# Nanobody replacements against 6-carboxy-5,6,7,8-tetrahydropterin synthase

The target is 6-carboxy-5,6,7,8-tetrahydropterin synthase from Lactobacillus, or possibly one domain of it. The site centres on a helix and the strand that follows it.

Target: MEKGRGSYKIISFLNAFTTFRMGNHIGSRNANTFEITCYIQTTKNFVTFSELEDAVNNVVRSLTDKDLNMLPKFANKDFSVEILTEYLAVMINNELFVNGNRLVKIEVAQSPTKIFCLDFE

Starting nanobody: QVQLQESGGGLVQAGGSLRLSCAASGSIFSSDPTGWYRQAPGKEREFVAAILIDGTDKYADSVKGRFTISRDNAKNTVYLQMNSLKPEDTAVYYCAVNSLFRSGRIYWGQGTQVTVSS

Computed backbone of the complex, before any changes:
């Protein structure tokens, strides 16, 4: 069995808004900075950090400065860091696939002390 | 667990066409990118085409305009239509699924040989 390759770590920051919900009422809108950490493995002999950064940031930019509660995946449901993390994982892994890369772990920090993690290994 | 089986390879003259099929024995989640890679002797496996979860098709530059990827969800099958084939398209073609939530790994088929003669 061949030994596994190391993982590449890409950190990105998502600036986005969330809107507090109380039943049917829309509460105050909050500005957030989420720290997104992706752990990526490649099937190639060589990969650049730039291609990995592009995959992650293409997804992050699609959400930047938006109200996350208004996105179709999150609309009419409670926003949660868990749901955001799952969405990011799916979309980032989709971007990685075309270059022979795969997401093996993702961490999304709602704040420096509140971090949700998905490990796919 | 997903098992993938490619078919439709063979020997073809330059300028000809082939259609590859990839049948999956397990469900493929809509969240799982699915596509084709190829490997020529002595070369690294390279990306050919994929269907992404947003419905977008992606192609390697070397095959754009000649190859078309498609999917029949009812049959759990992905196709690669290869037109205007060139000798440099000669390779073993692999179907691949990146099953993020099923185990976080890329599942590969056994491959099907495509040989393009001049």
């Amino acid at each position: 069995m061949e030994k596994g390759r190391g993982s590449y770590k890409i950190i990105s920051f998502l600036n986005a808004f969330t809107t507090f919900r109380m039943g049917n009422h829309i509460g105050s809108r909050n500005a957030n900075t989420f720290e997104i950490t992706c752990y990526i493995q490649t099937t190639k002999n060589f990969v650049t950090f730039s291609e990995l950064e592009d995959a992650v940031n293409n997804v992050v930019r699609s959400l930047t400065d938006k109200d996350l509660n208004m996105l179709p995946k999150f609309a009419n449901k409670d926003f949660s860091v868990e749901i955001l993390t799952e969405y990011l994982a799916v979309m980032i892994n989709n971007e990685l696939f075309v270059n022979g890369n795969r997401l093996v772990k993702i961490e999304v920090a709602q704040s420096p002390t509140k971090i949700f993690c998905l490990d796919f290994e | 667990q997903v098992q993938l089986q490619e078919s439709g390879g063979g020997l073809v003259q330059a300028g000809g066409s082939l259609r590859l099929s990839c049948a999956a024995s397990g469900s493929i989640f809509s969240s799982d990118p699915t596509g084709w890679y190829r490997q020529a002797p002595g070369k690294e496996r390279e990306f050919v085409a994929a269907i992404l979860i947003d419905g977008t098709d992606k192609y390697a530059d070397s095959v754009k305009g000649r190859f078309t990827i498609s999917r029949d969800n009812a049959k759990n099958t992905v196709y690669l239509q290869m037109n205007s084939l060139k000798p440099e398209d000669t390779a073993v073609y692999y179907c691949a699924v990146n099953s993020l939530f099923r185990s976080g790994r890329i599942y590969w088929g056994q491959g099907t040989q495509v040989t393009v003669s001049s």

All structures and binding outcomes here come from computation, not measurement. Numbering is sequential along each chain, with no antibody scheme.

At the start, the binder's CDR1, CDR2 and framework gather around target N94, F97 and V98, while CDR3 reaches target V90, N93, R102 and F120. Each variant is made from the incumbent, the best design so far.

## P33I + L100I + F101Q

Problem: How does predicted affinity change with P33I + L100I + F101Q?

Solution: It falls. Binder I33 keeps proline's contacts, but I100 retains only target V90, giving up A89, N93 and F120. Polar Q101 loses phenylalanine's hold on target V90 and F120. Thinner hydrophobic packing is the likely cost.

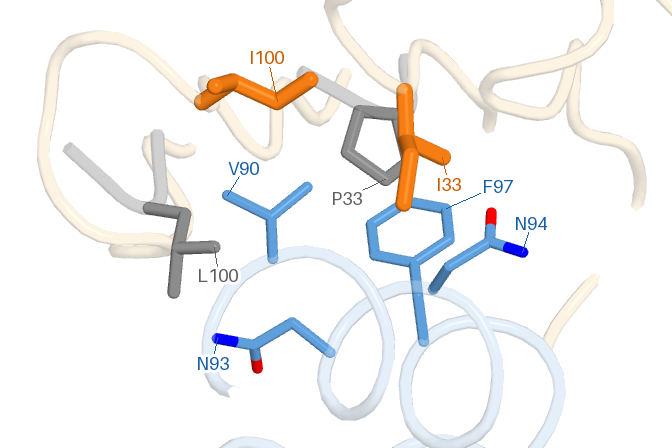
L100I and P33I near target V90, N93, N94 and F97, with old side chains gray, new ones orange and target residues blue. Here and below, any dashes link polar atoms that lie close in one sampled model; only those that persist from model to model count as bonds in the text.

## K58D + L100F + S103E

Problem: Would the K58D + L100F + S103E variant improve on the incumbent?

Solution: No, a large setback is predicted, with no reliable pose. Binder K58 lay against target V98, and S103 grazed target E121. The new acids may be repelled by target E95 and E121, and F100 may not fit leucine's space.

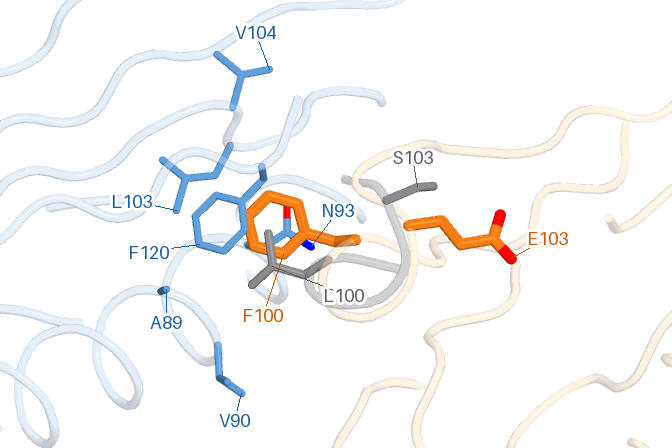
L100F and S103E with target A89, V90, N93 and F120.

## P33V + A96W + F101A

Problem: Predict the consequence of P33V + A96W + F101A for target engagement.

Solution: Probably much weaker engagement, and the binder's placement becomes uncertain. Binder P33 and A96 both rested on target F97, where tryptophan may be too bulky. F101A also removes the ring that met target V90 and F120.

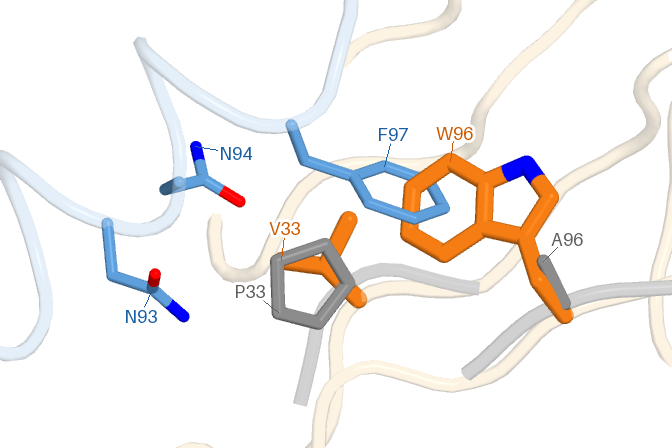
P33V and A96W, laid onto the earlier pose, near target N94 and F97.

## G35A + F101L + G104D

Problem: Does G35A + F101L + G104D make the binder bind better?

Solution: No, predicted binding is far worse, without a dependable pose. Binder G104 made backbone hydrogen bonds with target R102 and F120, which aspartate may disturb. Added bulk at binder 35, near target F97, or the lost ring at binder 101 could also matter.

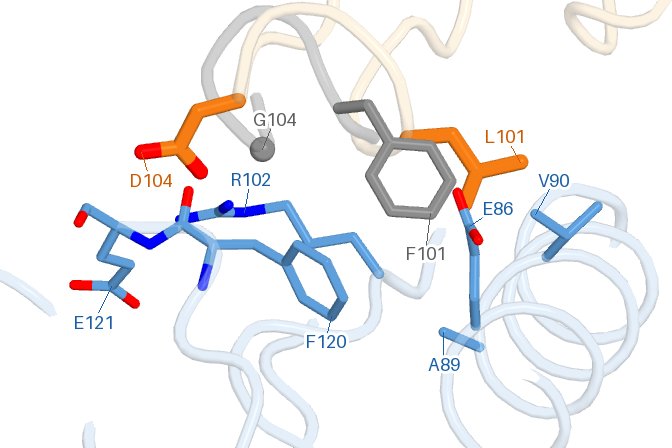
F101L and G104D, laid onto the earlier pose, near target V90, R102 and F120.

## S31L + P33N + G104S

Problem: Does the S31L + P33N + G104S variant bind less well than the incumbent?

Solution: No, it is predicted to bind far better and becomes the incumbent. Binder N33 hydrogen-bonds to target N94 while still touching F97. Binder S104 keeps the backbone bond to target F120 and hydrogen-bonds to target R102 and the L103 backbone. These small polar side chains plausibly outweigh the loss of binder 31's contact with target V90, though no replacement is tested alone.

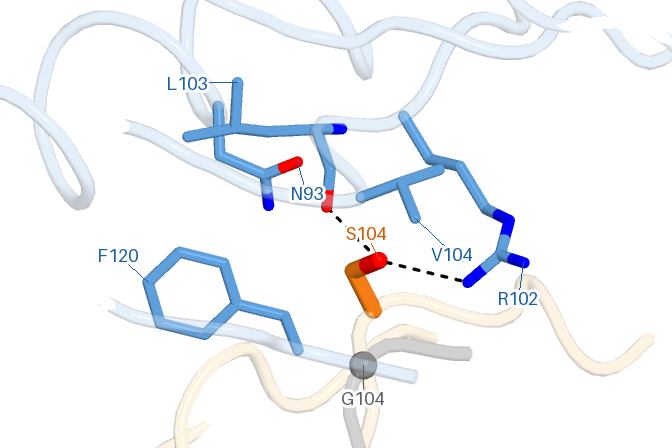
G104S with target R102, L103 and F120.

## L100E + F101W

Problem: Describe the change in predicted affinity from L100E + F101W.

Solution: Predicted affinity falls. Binder W101 extends phenylalanine's contact with target V90 to A89 and F120, but E100 loses all of leucine's packing, and binder S104 loses its backbone bond to target F120. A charge seems ill suited to this largely nonpolar patch.

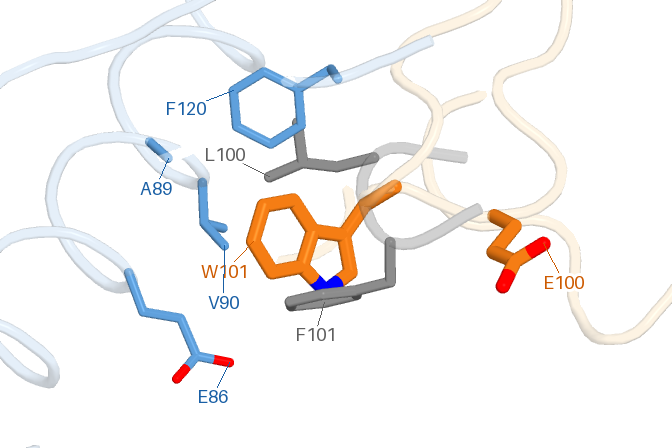
F101W and L100E with target A89, V90 and F120.

## N98Y + L100I + R102K

Problem: Would swapping the incumbent for N98Y + L100I + R102K improve the design?

Solution: No, the prediction is a major setback, with no trustworthy pose. Binder N98 sat against target F97, where tyrosine may crowd, and isoleucine may again fail to match leucine's packing. The binder's R102 only brushed target E121.

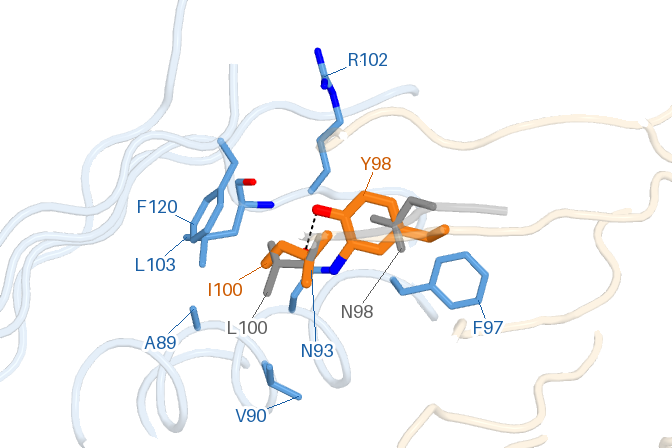
L100I and N98Y with target V90, N93, F97 and F120.

## A50T + S104D

Problem: What is A50T + S104D expected to do to target engagement?

Solution: Probably weaken it greatly, and the model cannot place the binder firmly. Branched threonine may crowd target F97, which binder A50 touched. Aspartate may not reproduce serine's hydrogen bonds, despite the positive target R102 nearby.

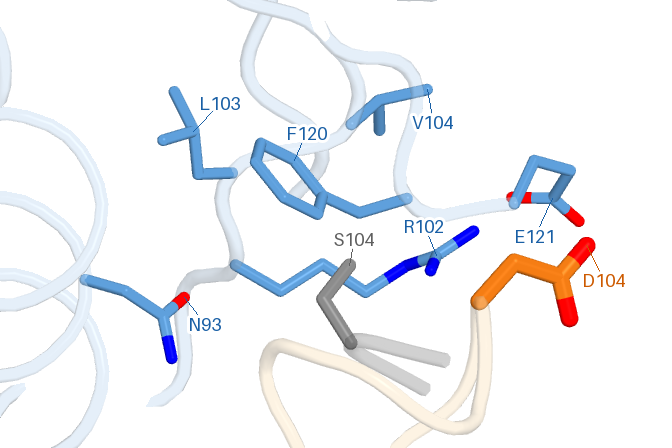
S104D, laid onto the earlier pose, near target R102, L103 and F120.

## T34N + K58R

Problem: Does T34N + K58R help the binder bind?

Solution: Yes, predicted binding goes up, and both replacements carry forward. Binder R58 keeps lysine's contact with target V98 and adds a salt bridge to E95, probably through its longer reach. That is the likelier cause, since binder 34 only skims target F97 before and after.

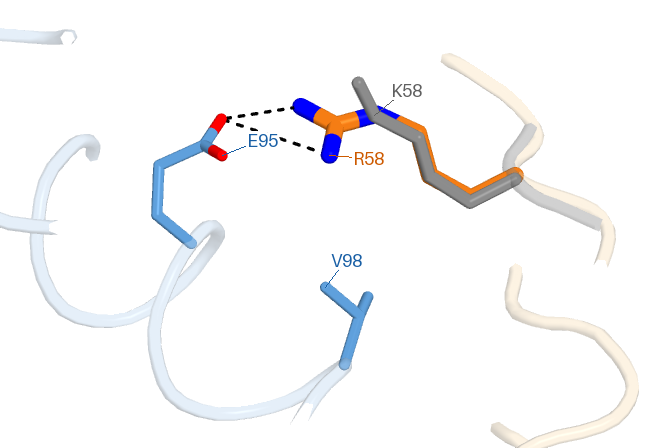
K58R with target E95 and V98.

## N33V + D54T + S104V

Problem: Does N33V + D54T + S104V bind less well than the incumbent?

Solution: Yes, far less well in the prediction, and the pose is unresolved. Valine cannot make the side-chain hydrogen bonds that binder N33 offered target N94 and binder S104 offered target R102. Binder D54 had little contact to lose.

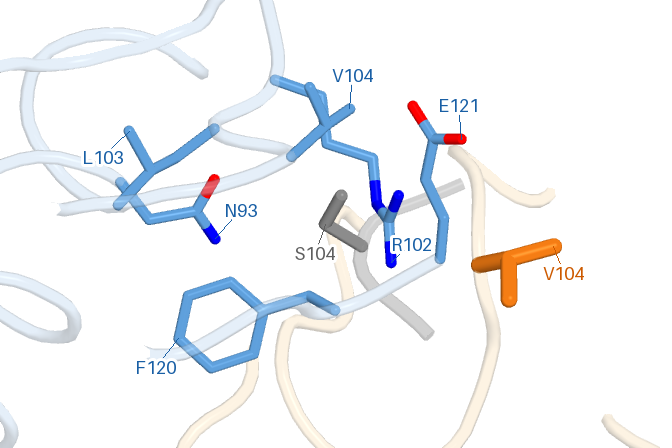
S104V with target R102, L103 and F120.

## A96M + F101A + R105K

Problem: How does predicted affinity respond to A96M + F101A + R105K?

Solution: It falls sharply. Binder M96 still meets target F97 and binder 105 stays peripheral, but A101 loses target E86, V90 and F120. Binder S104's backbone bond to target F120 also goes, suggesting that the ring helps seat CDR3.

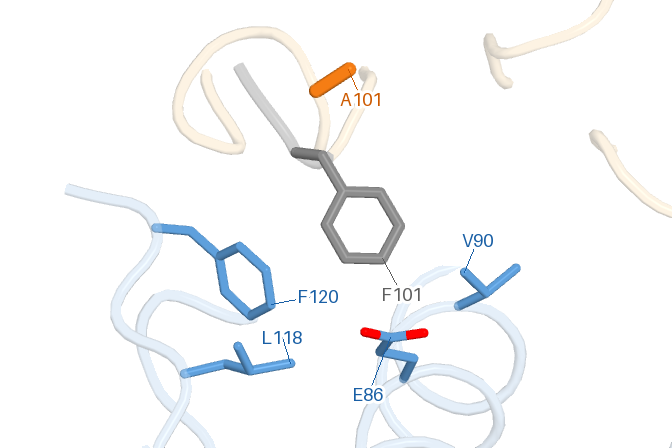
F101A with target E86, V90 and F120.

## D54I + R58L + L100Y

Problem: Would D54I + R58L + L100Y be an improvement on the incumbent?

Solution: No, it is a large predicted setback that yields no credible pose. Leucine at binder 58 cannot form arginine's salt bridge to target E95, and tyrosine may overfill the space binder L100 occupied by target A89 and F120.

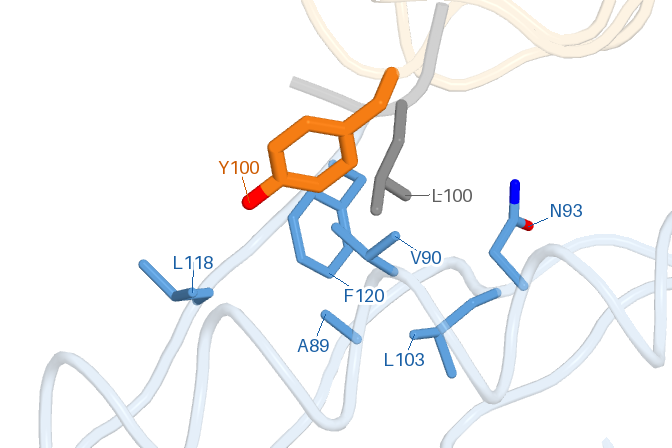
L100Y, laid onto the earlier pose, near target A89, V90, N93 and F120.

## N33I + N34I + S103I

Problem: Predict the effect of N33I + N34I + S103I on target engagement.

Solution: Probably much weaker engagement. Binder I33 touches target N94 and F97 but cannot make asparagine's hydrogen bond, while I34 and I103 contribute little. Binder S104 also loses its hydrogen bond to target R102, so lost polar pairing may be responsible.

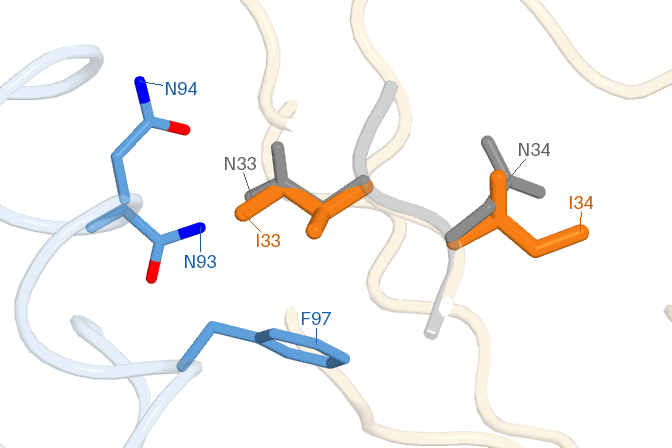
N33I and N34I with target N93, N94 and F97.

## L52S + I53N + S104D

Problem: Does L52S + I53N + S104D improve binding?

Solution: No, it is predicted to bind much worse. Binder S52 loses leucine's contact with target V98, and position 53 stays marginal. Binder D104 makes only a backbone bond to target R102, surrendering serine's links to L103 and F120. Both losses plausibly count.

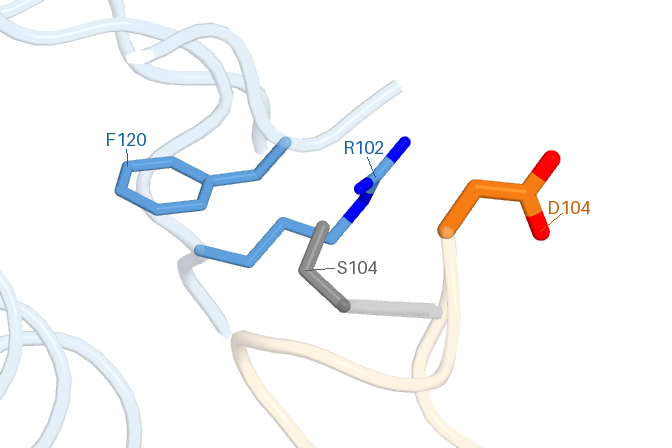
S104D with target R102 and F120.

## N33G + N34D + S103I

Problem: Is N33G + N34D + S103I a weaker binder than the incumbent?

Solution: Yes, far weaker by prediction, with no settled pose. Glycine removes the binder side chain that bonded to target N94 and leaned on F97. This seems likelier to matter than the changes at binder 34 and 103, which had only glancing contacts.

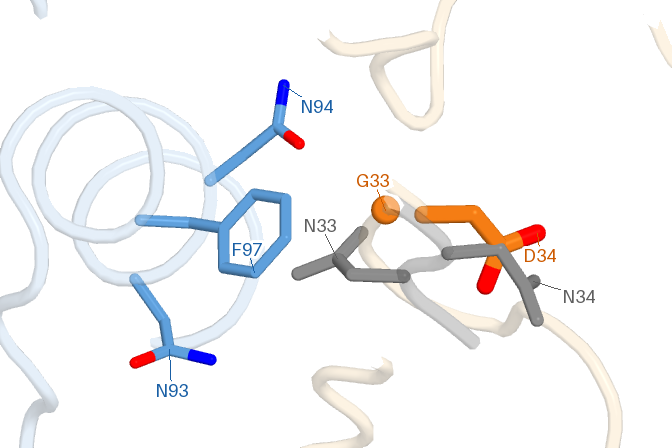
N33G and N34D with target N93, N94 and F97.

## I53L + D54E + N98Q

Problem: Describe how I53L + D54E + N98Q changes predicted affinity.

Solution: It rises, giving a new incumbent. Binder 53 and 54 previously only grazed the target. Now L53 packs against target V90 and bonds through its backbone to N94, while E54 forms a salt bridge with target K73. Binder Q98 keeps its contact with target F97 and hydrogen-bonds to N93. An extra methylene probably helps E54 and Q98 reach their partners.

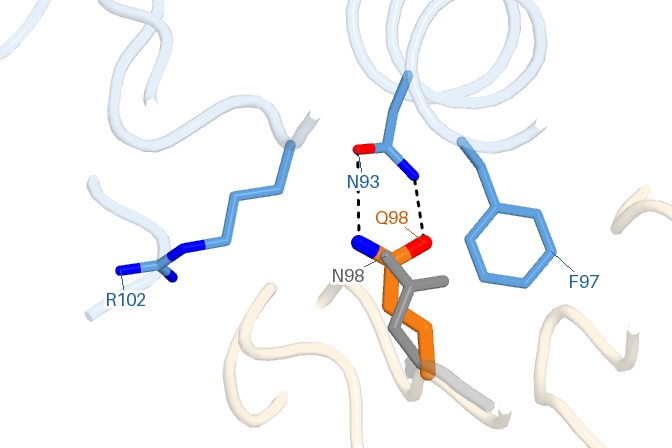
N98Q with target N93, F97 and R102.

## G35P + L53I + E54Q

Problem: Would replacing the incumbent with G35P + L53I + E54Q improve the design?

Solution: No, a large setback is predicted. Binder I53 keeps leucine's contacts, but neutral Q54 trades the target K73 salt bridge for contact with V90. Binder P35 now presses on target F97 as binder A96 loses it, so proline may also distort the fit.

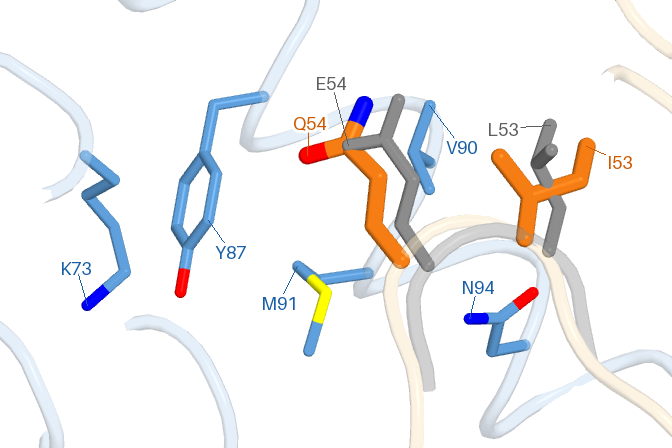
E54Q and L53I with target K73, V90 and N94.

## What the target wants from a binder

The best design carries S31L + P33N + T34N + I53L + D54E + K58R + N98Q + G104S. It is predicted to bind far better than the start, with a confidently modelled interface.

Final nanobody: QVQLQESGGGLVQAGGSLRLSCAASGSIFSLDNNGWYRQAPGKEREFVAAILLEGTDRYADSVKGRFTISRDNAKNTVYLQMNSLKPEDTAVYYCAVQSLFRSSRIYWGQGTQVTVSS

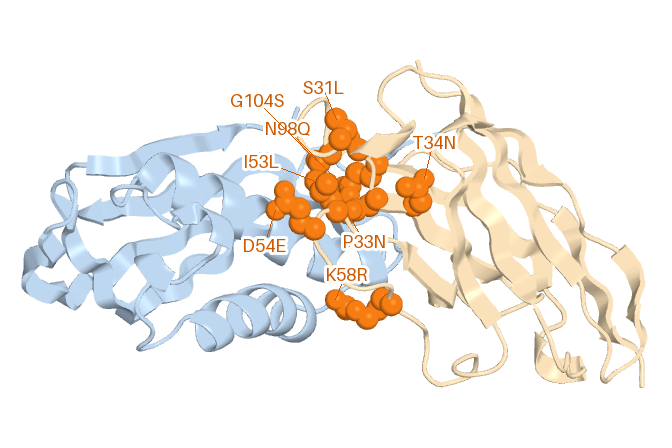
The final complex, with the target pale blue, the binder pale orange and side chains that differ from the start as orange spheres.

The predictions favor close nonpolar packing ringed by polar partners. Target F97 and V98 suit small binder residues at 50 and 96, alongside F47 and L52, while binder Y37 bonds to the target backbone there. The patch around target A89, V90 and F120 suits leucine at binder 100 and an aromatic ring at 101.

Around this core, the predictions favor binder N33 and Q98 for hydrogen bonds to target N94 and N93, and binder S104 for target R102, L103 and F120. Binder E54 and R58 complement the charges of target K73 and E95.

They disfavor bulk at binder 35 and 96, departures from L100, loss of the ring at 101, aspartate or valine at 104, and removal of the polar partners. Because every variant combines replacements, these preferences remain inferences.